The target is a nucleotidyltransferase domain-containing protein from Thermococcus, possibly a single domain of it. The site combines one face of a helix with a neighbouring strand, and the binder is a nanobody.

Target sequence: MPVIPRDELLGILREVKGKLKELLGDDLVEVILFGSYARGEAREGSDVDVLVITRRRLTPEEDWELGELMTDLVLKYGVVVSLVVYPKREEPKDPFFLTAMEEGIKV

Starting nanobody: EVQLVESGGGLVQPGRSLTLSCAASGFTVGDYDVGWYRQAPGKQRELVAAIDDEGIYYADSVKGRFTISRDNAKNSIYLQMNSLRPEDTALYYCAALSKIGPRYNFYWGQGTQVTVSS

The two are predicted to dock like this:
């Protein structure tokens, strides 16, 4: 996958956030770009790392709808997203989560 | 490498039956949520049937006519389609969803065509 310009990527991710808001309503807290794209270190083949913070765990039906969304991004834009979903009440001291929060770009 | 390969599609008359198969490699079907999607030309993809930890799901349009199953020994997923209608004409995709920790991974195959026509 070629490197996507940041402005183009953020536009795509705003569309994703809009769809997540339709699905989750007020249970969507934040969508954060993290990883190599957020650090400006993306290279050919880099995945797009996205953290989705929610107020609750997703239902099975919502899980499948996320799968559809991820697939649509590949089909429409050629974008492969590595999606990480964290319920806020389970906000852990996980170094991975904390790093994403510190270096990420809010969408 | 995760792969899902569908087979068993074809041209059939209304009222007949077809069995779709999906051979999985690179993962164990028993460890994943699995399902079948379909997409007719010009329409949105539709989740037709799925198996997850909470049970089996069927779309209302196919309930009572279609049966999803999996065979862990053969690492395969099946869709038995009975009483086929022209409206069931679509490209059918096998799909798998992994939710290991907080990370989501979604896989699907290239599809197998089902055409229901006189």
């Amino acid at each position: 996958m070629p490197v996507i310009p940041r402005d183009e990527l953020l536009g795509i991710l705003r569309e994703v956030k809009g769809k997540l808001k339709e699905l989750l309503g007020d249970d969507l807290v934040e969508v954060i770009l993290f990883g190599s794209y957020a650090r400006g270190e993306a290279r050919e083949g880099s995945d797009v790392d996205v953290l989705v913070i929610t107020r609750r765990r997703l239902t099975p039906e919502e899980d499948w709808e996320l799968g559809e969304l991820m697939t649509d991004l590949v089909l429409k834009y050629g974008v492969v997203v590595s999606l990480v979903v964290y319920p806020k009440r389970e906000e852990p001291k996980d170094p991975f989560f904390l790093t994403a929060m510190e270096e990420g770009i809010k969408v | 490498e995760v792969q899902l390969v569908e087979s068993g599609g074809g041209l059939v008359q209304p009222g007949r039956s077809l069995t779709l198969s999906c051979a999985a490699s690179g993962f164990t079907v028993g460890d994943y949520d699995v399902g079948w999607y379909r997409q007719a030309p010009g329409k949105q993809r539709e989740l037709v049937a799925a198996i997850d930890d909470e049970g089996i799901y069927y779309a209302d349009s196919v309930k009572g006519r279609f049966t999803i199953s999996r065979d862990n020994a053969k690492n395969s997923i099946y869709l038995q389609m009975n009483s086929l209608r022209p409206e069931d004409t679509a490209l059918y995709y096998c799909a798998a969803l992994s939710k290991i920790g907080p990370r989501y991974n979604f896989y699907w195959g290239q599809g197998t065509q089902v055409t229901v026509s006189s």

All structures and binding outcomes here are computational estimates, and none has been measured. Numbering runs sequentially along each chain and follows no antibody scheme.

In the starting model, target Trp64 is surrounded by binder Asp33, Tyr37, Leu47, Ala50, Leu97 and Phe106. CDR3 residues 102 to 104 run along the target strand, hydrogen bonding backbone to backbone, while binder Arg45 and Lys99 form salt bridges with target Asp72 and Asp63, respectively. Each step mutates the baseline, meaning the best nanobody so far.

## Step 1: Positions 102 and 106

Mutating proline 102 to methionine and phenylalanine 106 to asparagine is predicted to be deleterious. Pro102 lies against target Val84, and Phe106 covers target Trp64, Gly67 and Thr71. A small amide may cover that helix face poorly, but the variant cannot be placed reliably, so its contacts are unknown. The starting design remains the baseline.

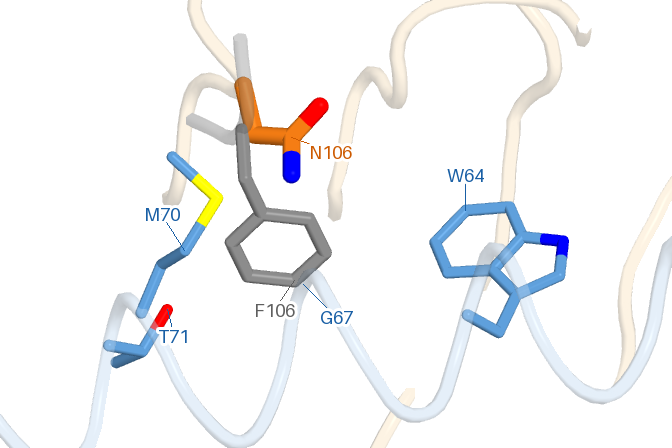
Phenylalanine 106 to asparagine, overlaid on the baseline pose near target Trp64, Gly67 and Thr71, with the old side chain gray, the new one orange and target residues blue. In every panel, a dashed line is a polar contact in that particular model; the text follows the consensus of the predictions, so the two can differ.

## Step 2: Positions 50, 102 and 104

Alanine 50 to threonine, proline 102 to asparagine and tyrosine 104 to aspartate are expected to reduce affinity sharply, and are discarded. Ala50 touches target Trp64, while Tyr104 hydrogen bonds to target Asp63 and rests against Leu66 and Val85. No dependable pose emerges, but aspartate would plausibly lose that packing and repel Asp63.

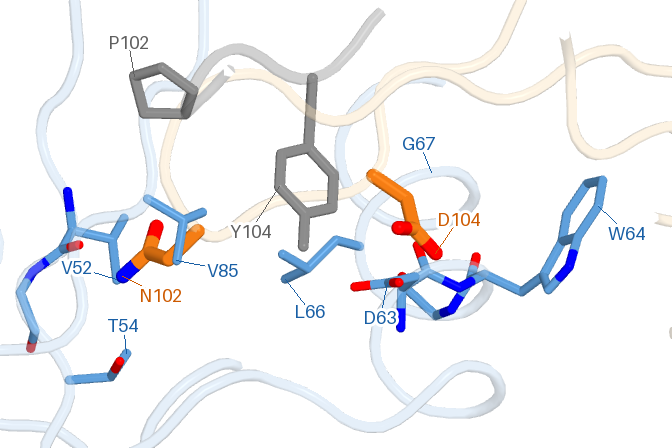
Tyrosine 104 to aspartate and proline 102 to asparagine, overlaid on the baseline pose near target Asp63, Leu66 and Val85.

## Step 3: Positions 35 and 104

Glycine 35 to lysine with tyrosine 104 to leucine is predicted to be strongly deleterious, so the baseline stands. Gly35, in CDR1, grazes target Trp64, and there may be no room for lysine. Leucine also lacks the reach of the tyrosine ring. With the pose uncertain, either could be responsible.

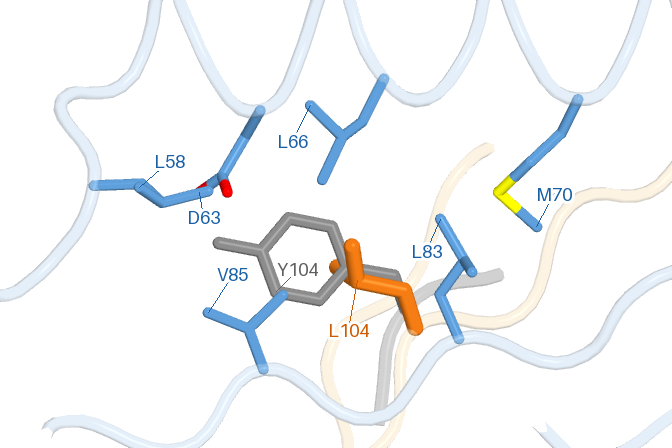
Tyrosine 104 to leucine, beside target Asp63, Leu66 and Val85.

## Step 4: Positions 95, 103 and 106

Alanine 95 to isoleucine, arginine 103 to tyrosine and phenylalanine 106 to tryptophan are expected to reduce affinity, and are dropped. Ala95 sits at the edge of target Trp64, and Arg103 hydrogen bonds to target Ser82. The new contacts are unresolved, though extra bulk at 95 and 106 could crowd the helix.

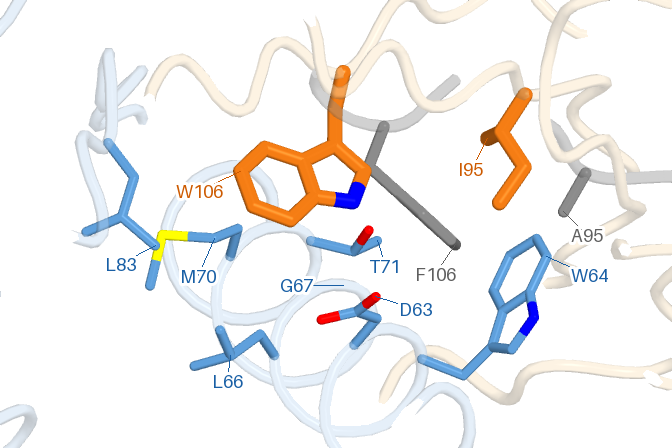
Phenylalanine 106 to tryptophan and alanine 95 to isoleucine, near target Trp64, Gly67 and Thr71.

## Step 5: Positions 34, 104 and 106

The combination of valine 34 to tryptophan, tyrosine 104 to arginine and phenylalanine 106 to tyrosine is predicted to be highly deleterious. It has no convincing pose and is set aside. Val34 hardly reaches target Trp64, so tryptophan may instead disturb the nanobody's core, while Arg104 would bring charge toward nonpolar target Leu66 and Val85.

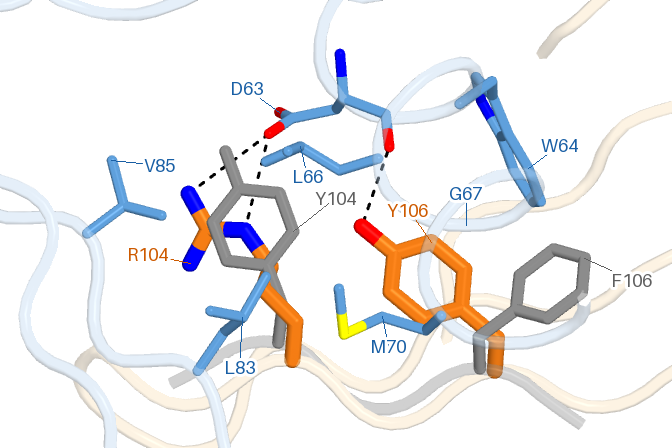
Tyrosine 104 to arginine and phenylalanine 106 to tyrosine, near target Asp63, Trp64 and Leu66.

## Step 6: Positions 31, 97 and 104

Changing aspartate 31 to asparagine, leucine 97 to asparagine and tyrosine 104 to tryptophan is expected to reduce affinity, leaving the baseline unchanged. Asp31 has no lasting target contact, whereas Leu97 lies against target Asp63 and Trp64. The variant's placement is unclear, but Asn97 would offer less hydrophobic surface, and Trp104 may be too large.

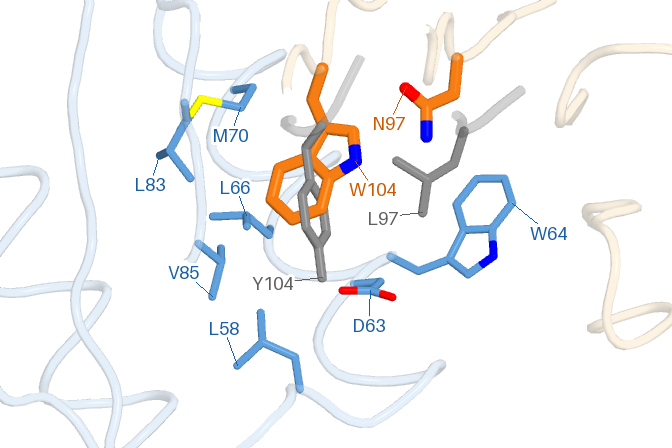
Tyrosine 104 to tryptophan and leucine 97 to asparagine, beside target Asp63, Trp64 and Leu66.

## Step 7: Positions 52 and 106

Aspartate 52 to isoleucine with phenylalanine 106 to asparagine is predicted to be strongly deleterious, and is not kept. Asp52, in CDR2, only brushes target Pro60. As in step 1, Asn106 accompanies an unsettled pose, suggesting that the helix around target Gly67 prefers a nonpolar partner, although neither step isolates it.

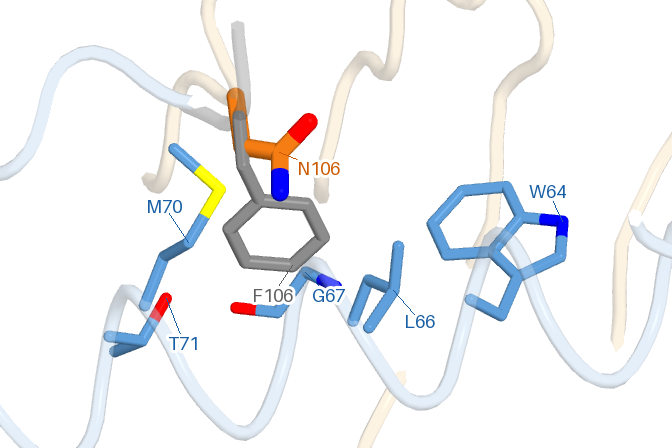
Phenylalanine 106 to asparagine, superimposed on the baseline pose by target Trp64, Gly67 and Thr71.

## Step 8: Positions 95 and 103

Alanine 95 to tyrosine and arginine 103 to aspartate are expected to reduce affinity greatly, and both are dropped. Aspartate is probably too short to reproduce the arginine's contacts with target Ser82 and Val84, and tyrosine may not fit beside target Trp64. There is no reliable pose to check either idea against.

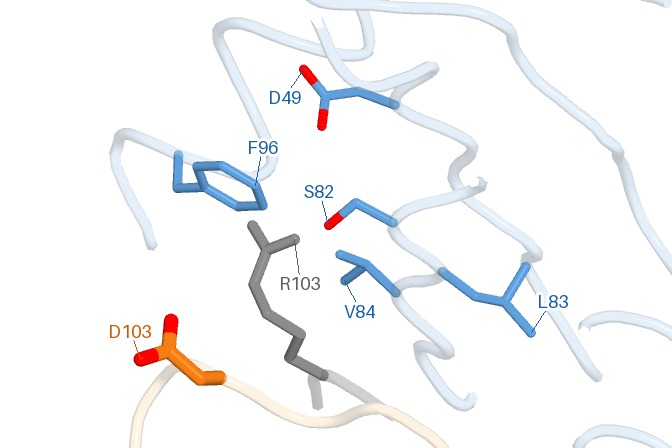
Arginine 103 to aspartate, overlaid on the baseline pose near target Asp49, Ser82 and Val84.

## Step 9: Positions 54, 97 and 104

Together, glutamate 54 to tyrosine, leucine 97 to arginine and tyrosine 104 to aspartate are predicted to be severely deleterious. The baseline holds. Glu54 rests on target Pro60, and the other two positions cover the helix around target Asp63. The new arrangement is undetermined, but burying two charges there would probably be costly.

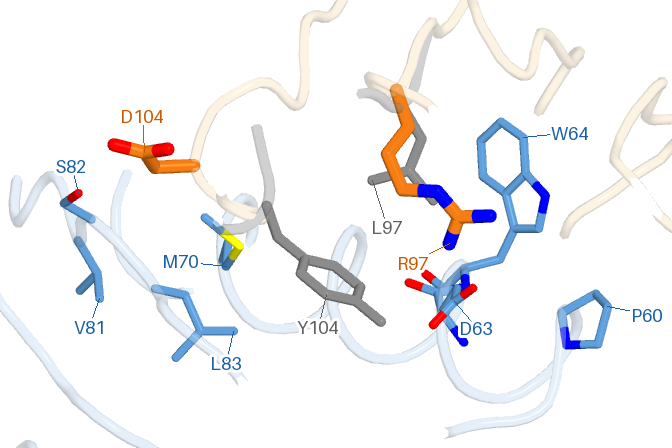
Tyrosine 104 to aspartate and leucine 97 to arginine, placed on the baseline pose by target Asp63 and Trp64.

## Step 10: Positions 97 and 104

Pairing leucine 97 to arginine with tyrosine 104 to phenylalanine is expected to reduce affinity sharply, and the pair is rejected. Phenylalanine keeps the ring but cannot make the side-chain hydrogen bond to target Asp63. Arginine is the more drastic change, replacing a compact hydrophobic neighbour of target Trp64. The pose is uncertain, and the two effects cannot be separated here.

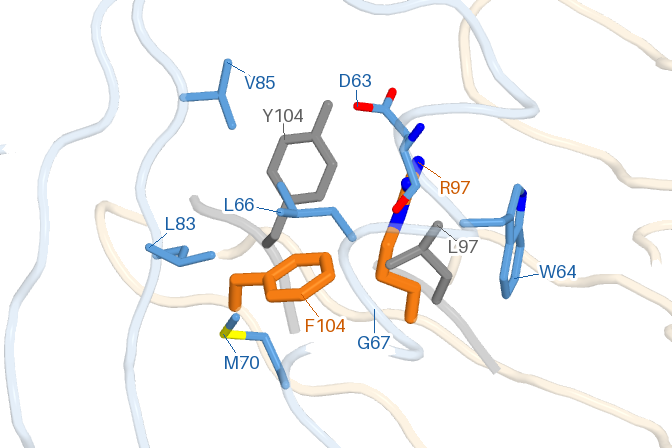
Tyrosine 104 to phenylalanine and leucine 97 to arginine, near target Asp63, Trp64 and Leu66.

## Step 11: Positions 54 and 97

Glutamate 54 to glutamine with leucine 97 to threonine is predicted to be highly deleterious, and is discarded. Glutamine could presumably still lie against target Pro60, so suspicion falls on the shorter threonine failing to reach target Trp64. The modelled complex is too uncertain to confirm this.

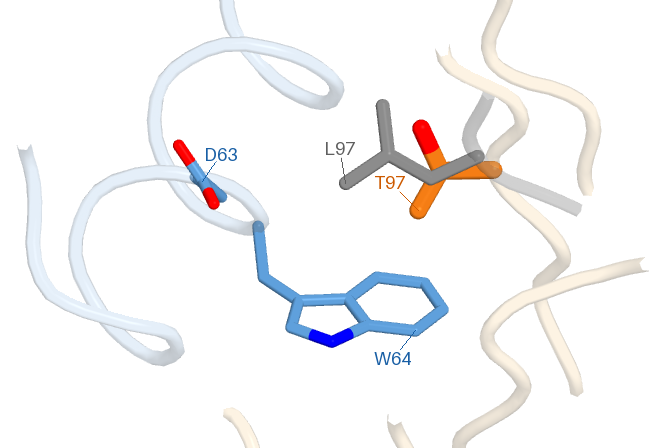
Leucine 97 to threonine, beside target Asp63 and Trp64.

## Step 12: Positions 97, 103 and 106

Leucine 97 to tyrosine, arginine 103 to serine and phenylalanine 106 to threonine are expected to reduce affinity greatly, and none is retained. No clear pose results. The smaller residues at 103 and 106 may uncover target Val84 and the helix face, while Tyr97 may crowd target Trp64.

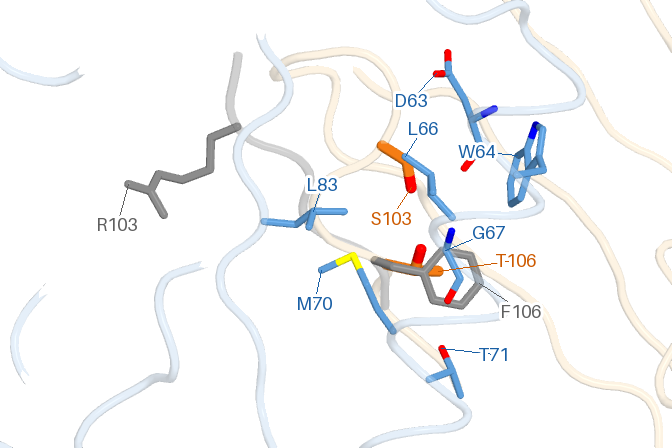
Arginine 103 to serine and phenylalanine 106 to threonine, overlaid on the baseline pose near target Trp64, Gly67 and Leu83.

## Step 13: Positions 104 and 106

Mutating tyrosine 104 to glutamate and phenylalanine 106 to isoleucine is predicted to be strongly deleterious, so the baseline stays. Isoleucine preserves nonpolar character beside target Trp64, whereas glutamate replaces a hydrogen-bond donor to target Asp63 with a like charge. Glutamate seems the likelier cause, though the new contacts are unknown.

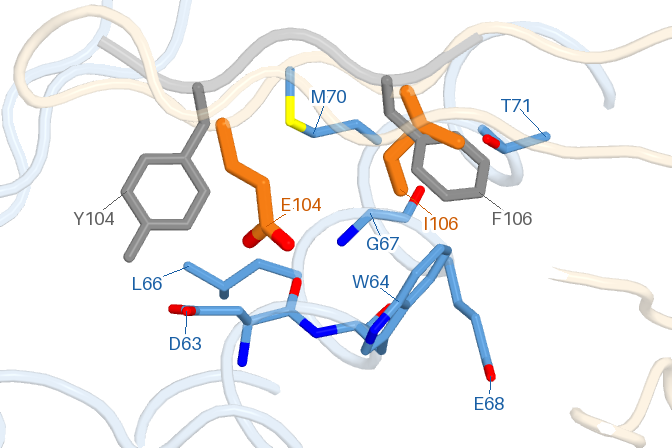
Tyrosine 104 to glutamate and phenylalanine 106 to isoleucine, superimposed on the baseline pose near target Asp63, Trp64 and Gly67.

## Step 14: Positions 97, 102 and 103

Leucine 97 to tyrosine, proline 102 to leucine and arginine 103 to asparagine are predicted to be severely deleterious, and are dropped. They alter a neighbour of target Trp64 and both residues lying on target Val84. Disturbing helix and strand contacts at once may explain why the variant finds no settled position.

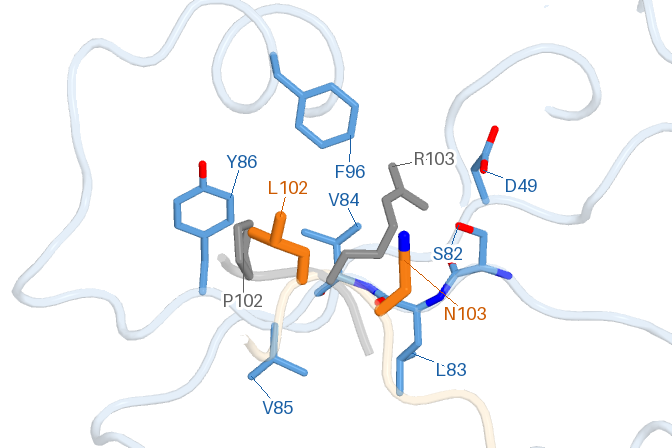
Proline 102 to leucine and arginine 103 to asparagine, placed on the baseline pose along target Ser82, Val84 and Val85.

## Step 15: Positions 54 and 104

Glutamate 54 to tyrosine with tyrosine 104 to arginine is expected to reduce affinity sharply, and is not adopted. Tyr54 would add bulk by target Pro60. Arg104 might in principle pair with target Asp63, but no trustworthy pose supports that, and nearby Leu66 and Val85 probably suit a ring better.

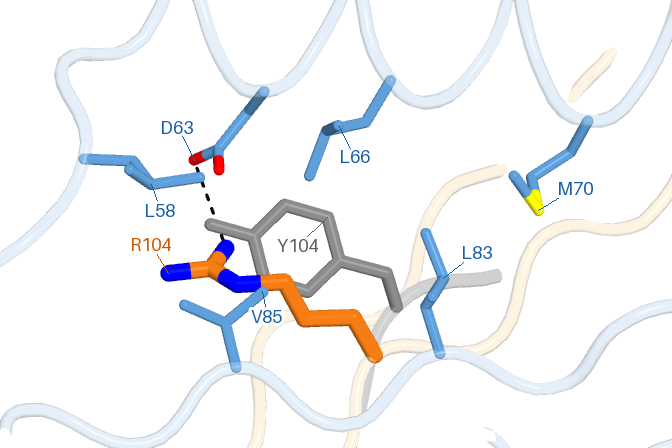
Tyrosine 104 to arginine, among target Asp63, Leu66 and Val85.

## Step 16: Positions 57 and 102

Tyrosine 57 to arginine with proline 102 to phenylalanine is predicted to be strongly beneficial, and becomes the baseline. Phe102 keeps the backbone hydrogen bond to target Val85 and trades the proline's contact with Val84 for packing against target Val85, Tyr86, Pro87 and Phe96, a nonpolar patch well suited to an aromatic ring.

In CDR2, Tyr57 has no consistent contact, whereas Arg57 lightly touches target Pro60, Glu61 and Trp64. Binder Asp52 and Trp108 also gain hydrogen bonds to target Trp64 and Thr71, respectively. The new packing is an attractive explanation, but the gain belongs to the pair.

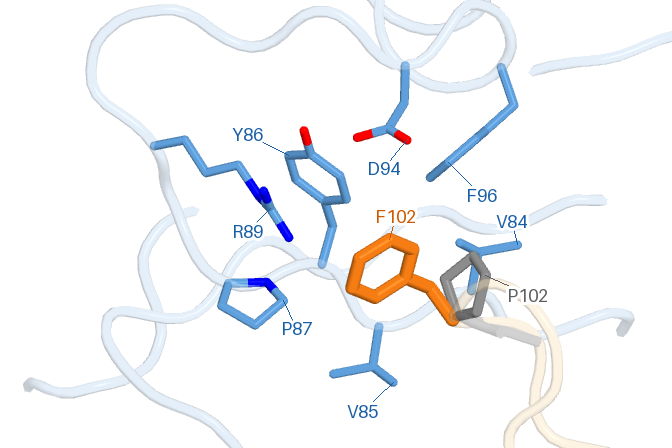
Proline 102 to phenylalanine, beside target Val85, Tyr86, Pro87 and Phe96.

## Step 17: Positions 53 and 106

Aspartate 53 to serine and phenylalanine 106 to isoleucine are expected to enhance affinity, and both are carried forward. Position 53 skims target Pro60 before and after, though losing a negative charge may help near this acidic helix. Phe106, which in the baseline lies on target Gly67 and Met70, gives way to an isoleucine against target Trp64 and Gly67.

Binder Ala95 now packs against Trp64 too, perhaps reflecting a closer fit. However, binder Tyr37 and Asp52 lose hydrogen bonds to that residue, and Phe102 loses contact with target Phe96, so the contacts only partly explain the gain.

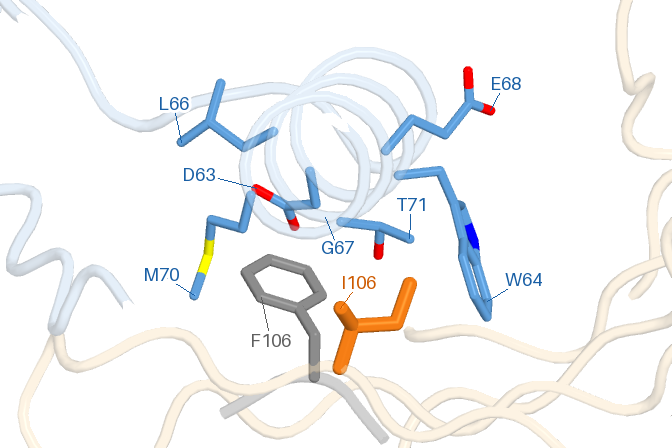
Phenylalanine 106 to isoleucine, near target Trp64, Gly67 and Met70.

## Step 18: Positions 32, 57 and 106

Tyrosine 32 to phenylalanine, arginine 57 to tyrosine and isoleucine 106 to phenylalanine are predicted to be deleterious, so the step 17 design remains the baseline. Position 32 makes no persistent contact in either form. Arg57 by now forms a salt bridge with target Glu61, which tyrosine gives up. Phe106 adds contact with target Thr71, but binder Ala95 no longer packs against target Trp64. Either loss could account for the result.

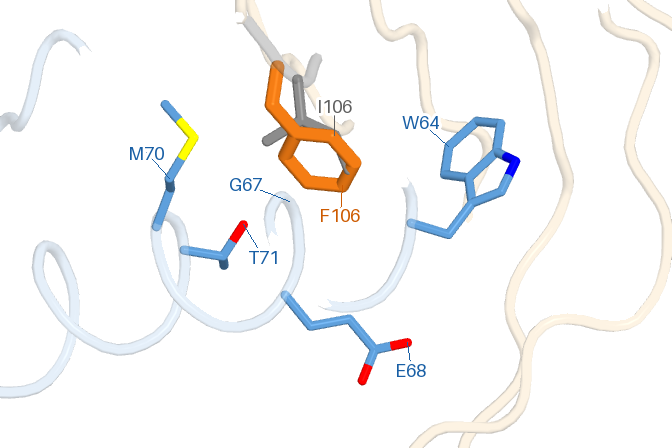
Isoleucine 106 to phenylalanine, near target Trp64, Gly67 and Thr71.

## Step 19: Positions 28, 54 and 104

Changing threonine 28 to serine, glutamate 54 to glycine and tyrosine 104 to phenylalanine is expected to enhance affinity, and all three are kept. Position 28 has no stable contact either way. Gly54 retains only a glancing contact with target Pro60, but removes another negative charge. Phe104 loses the hydrogen bond to target Asp63 and the packing on Val85, yet still lies against Asp63 and Leu66, adds Gly67 and Leu83, and keeps its backbone bond to Leu83.

Binder Asp52 regains its bond to target Trp64 and Phe102 its contact with target Phe96, while binder Asp33 stops packing against Trp64. The hydroxyl at 104 thus appears dispensable, which points to Arg97 as the problem in step 10, albeit in a different background.

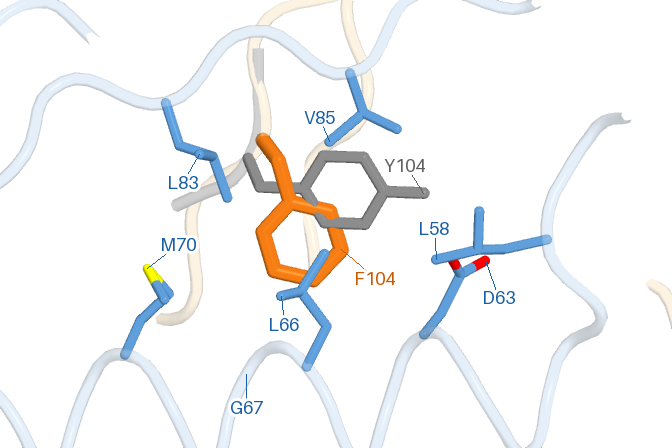
Tyrosine 104 to phenylalanine, among target Asp63, Leu66, Gly67 and Leu83.

## The resulting design

The step 19 design is the best overall, with a confidently modelled interface and a predicted affinity far better than that of the start.

Final nanobody: EVQLVESGGGLVQPGRSLTLSCAASGFSVGDYDVGWYRQAPGKQRELVAAIDSGGIRYADSVKGRFTISRDNAKNSIYLQMNSLRPEDTALYYCAALSKIGFRFNIYWGQGTQVTVSS

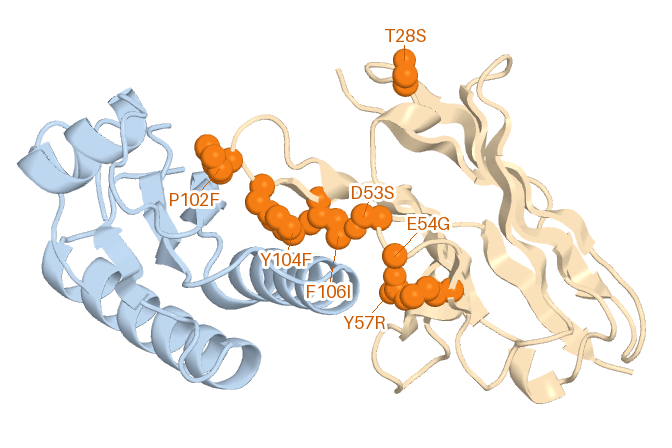
The whole final complex, with the target pale blue, the binder pale orange and side chains that differ from the start as orange spheres.

The predictions favor a binder that encloses target Trp64 while pairing its CDR3 backbone with target Leu83 and Val85. Binder Tyr37, Leu47, Ala50, Leu97 and Ile106 supply the largely nonpolar enclosure, and Asp52 adds a hydrogen bond. Along the strand, the favored design has aromatic rings at 102, against target Tyr86, Pro87 and Phe96, and at 104, between helix and strand. Between them, Arg103 reaches target Ser82 and Val84. Binder Arg45, Arg57 and Lys99 provide positive partners for target Asp72, Glu61 and Asp63, respectively, and Trp108 covers target Thr71.

The predictions disfavor charge at 104, small polar residues at 106, bulk at 95, and the replacements tried for Leu97 and Arg103. Because every mutation comes with others, these preferences are inferences, and a residue from a losing combination can still belong in a better design, as Phe104 and Ile106 show.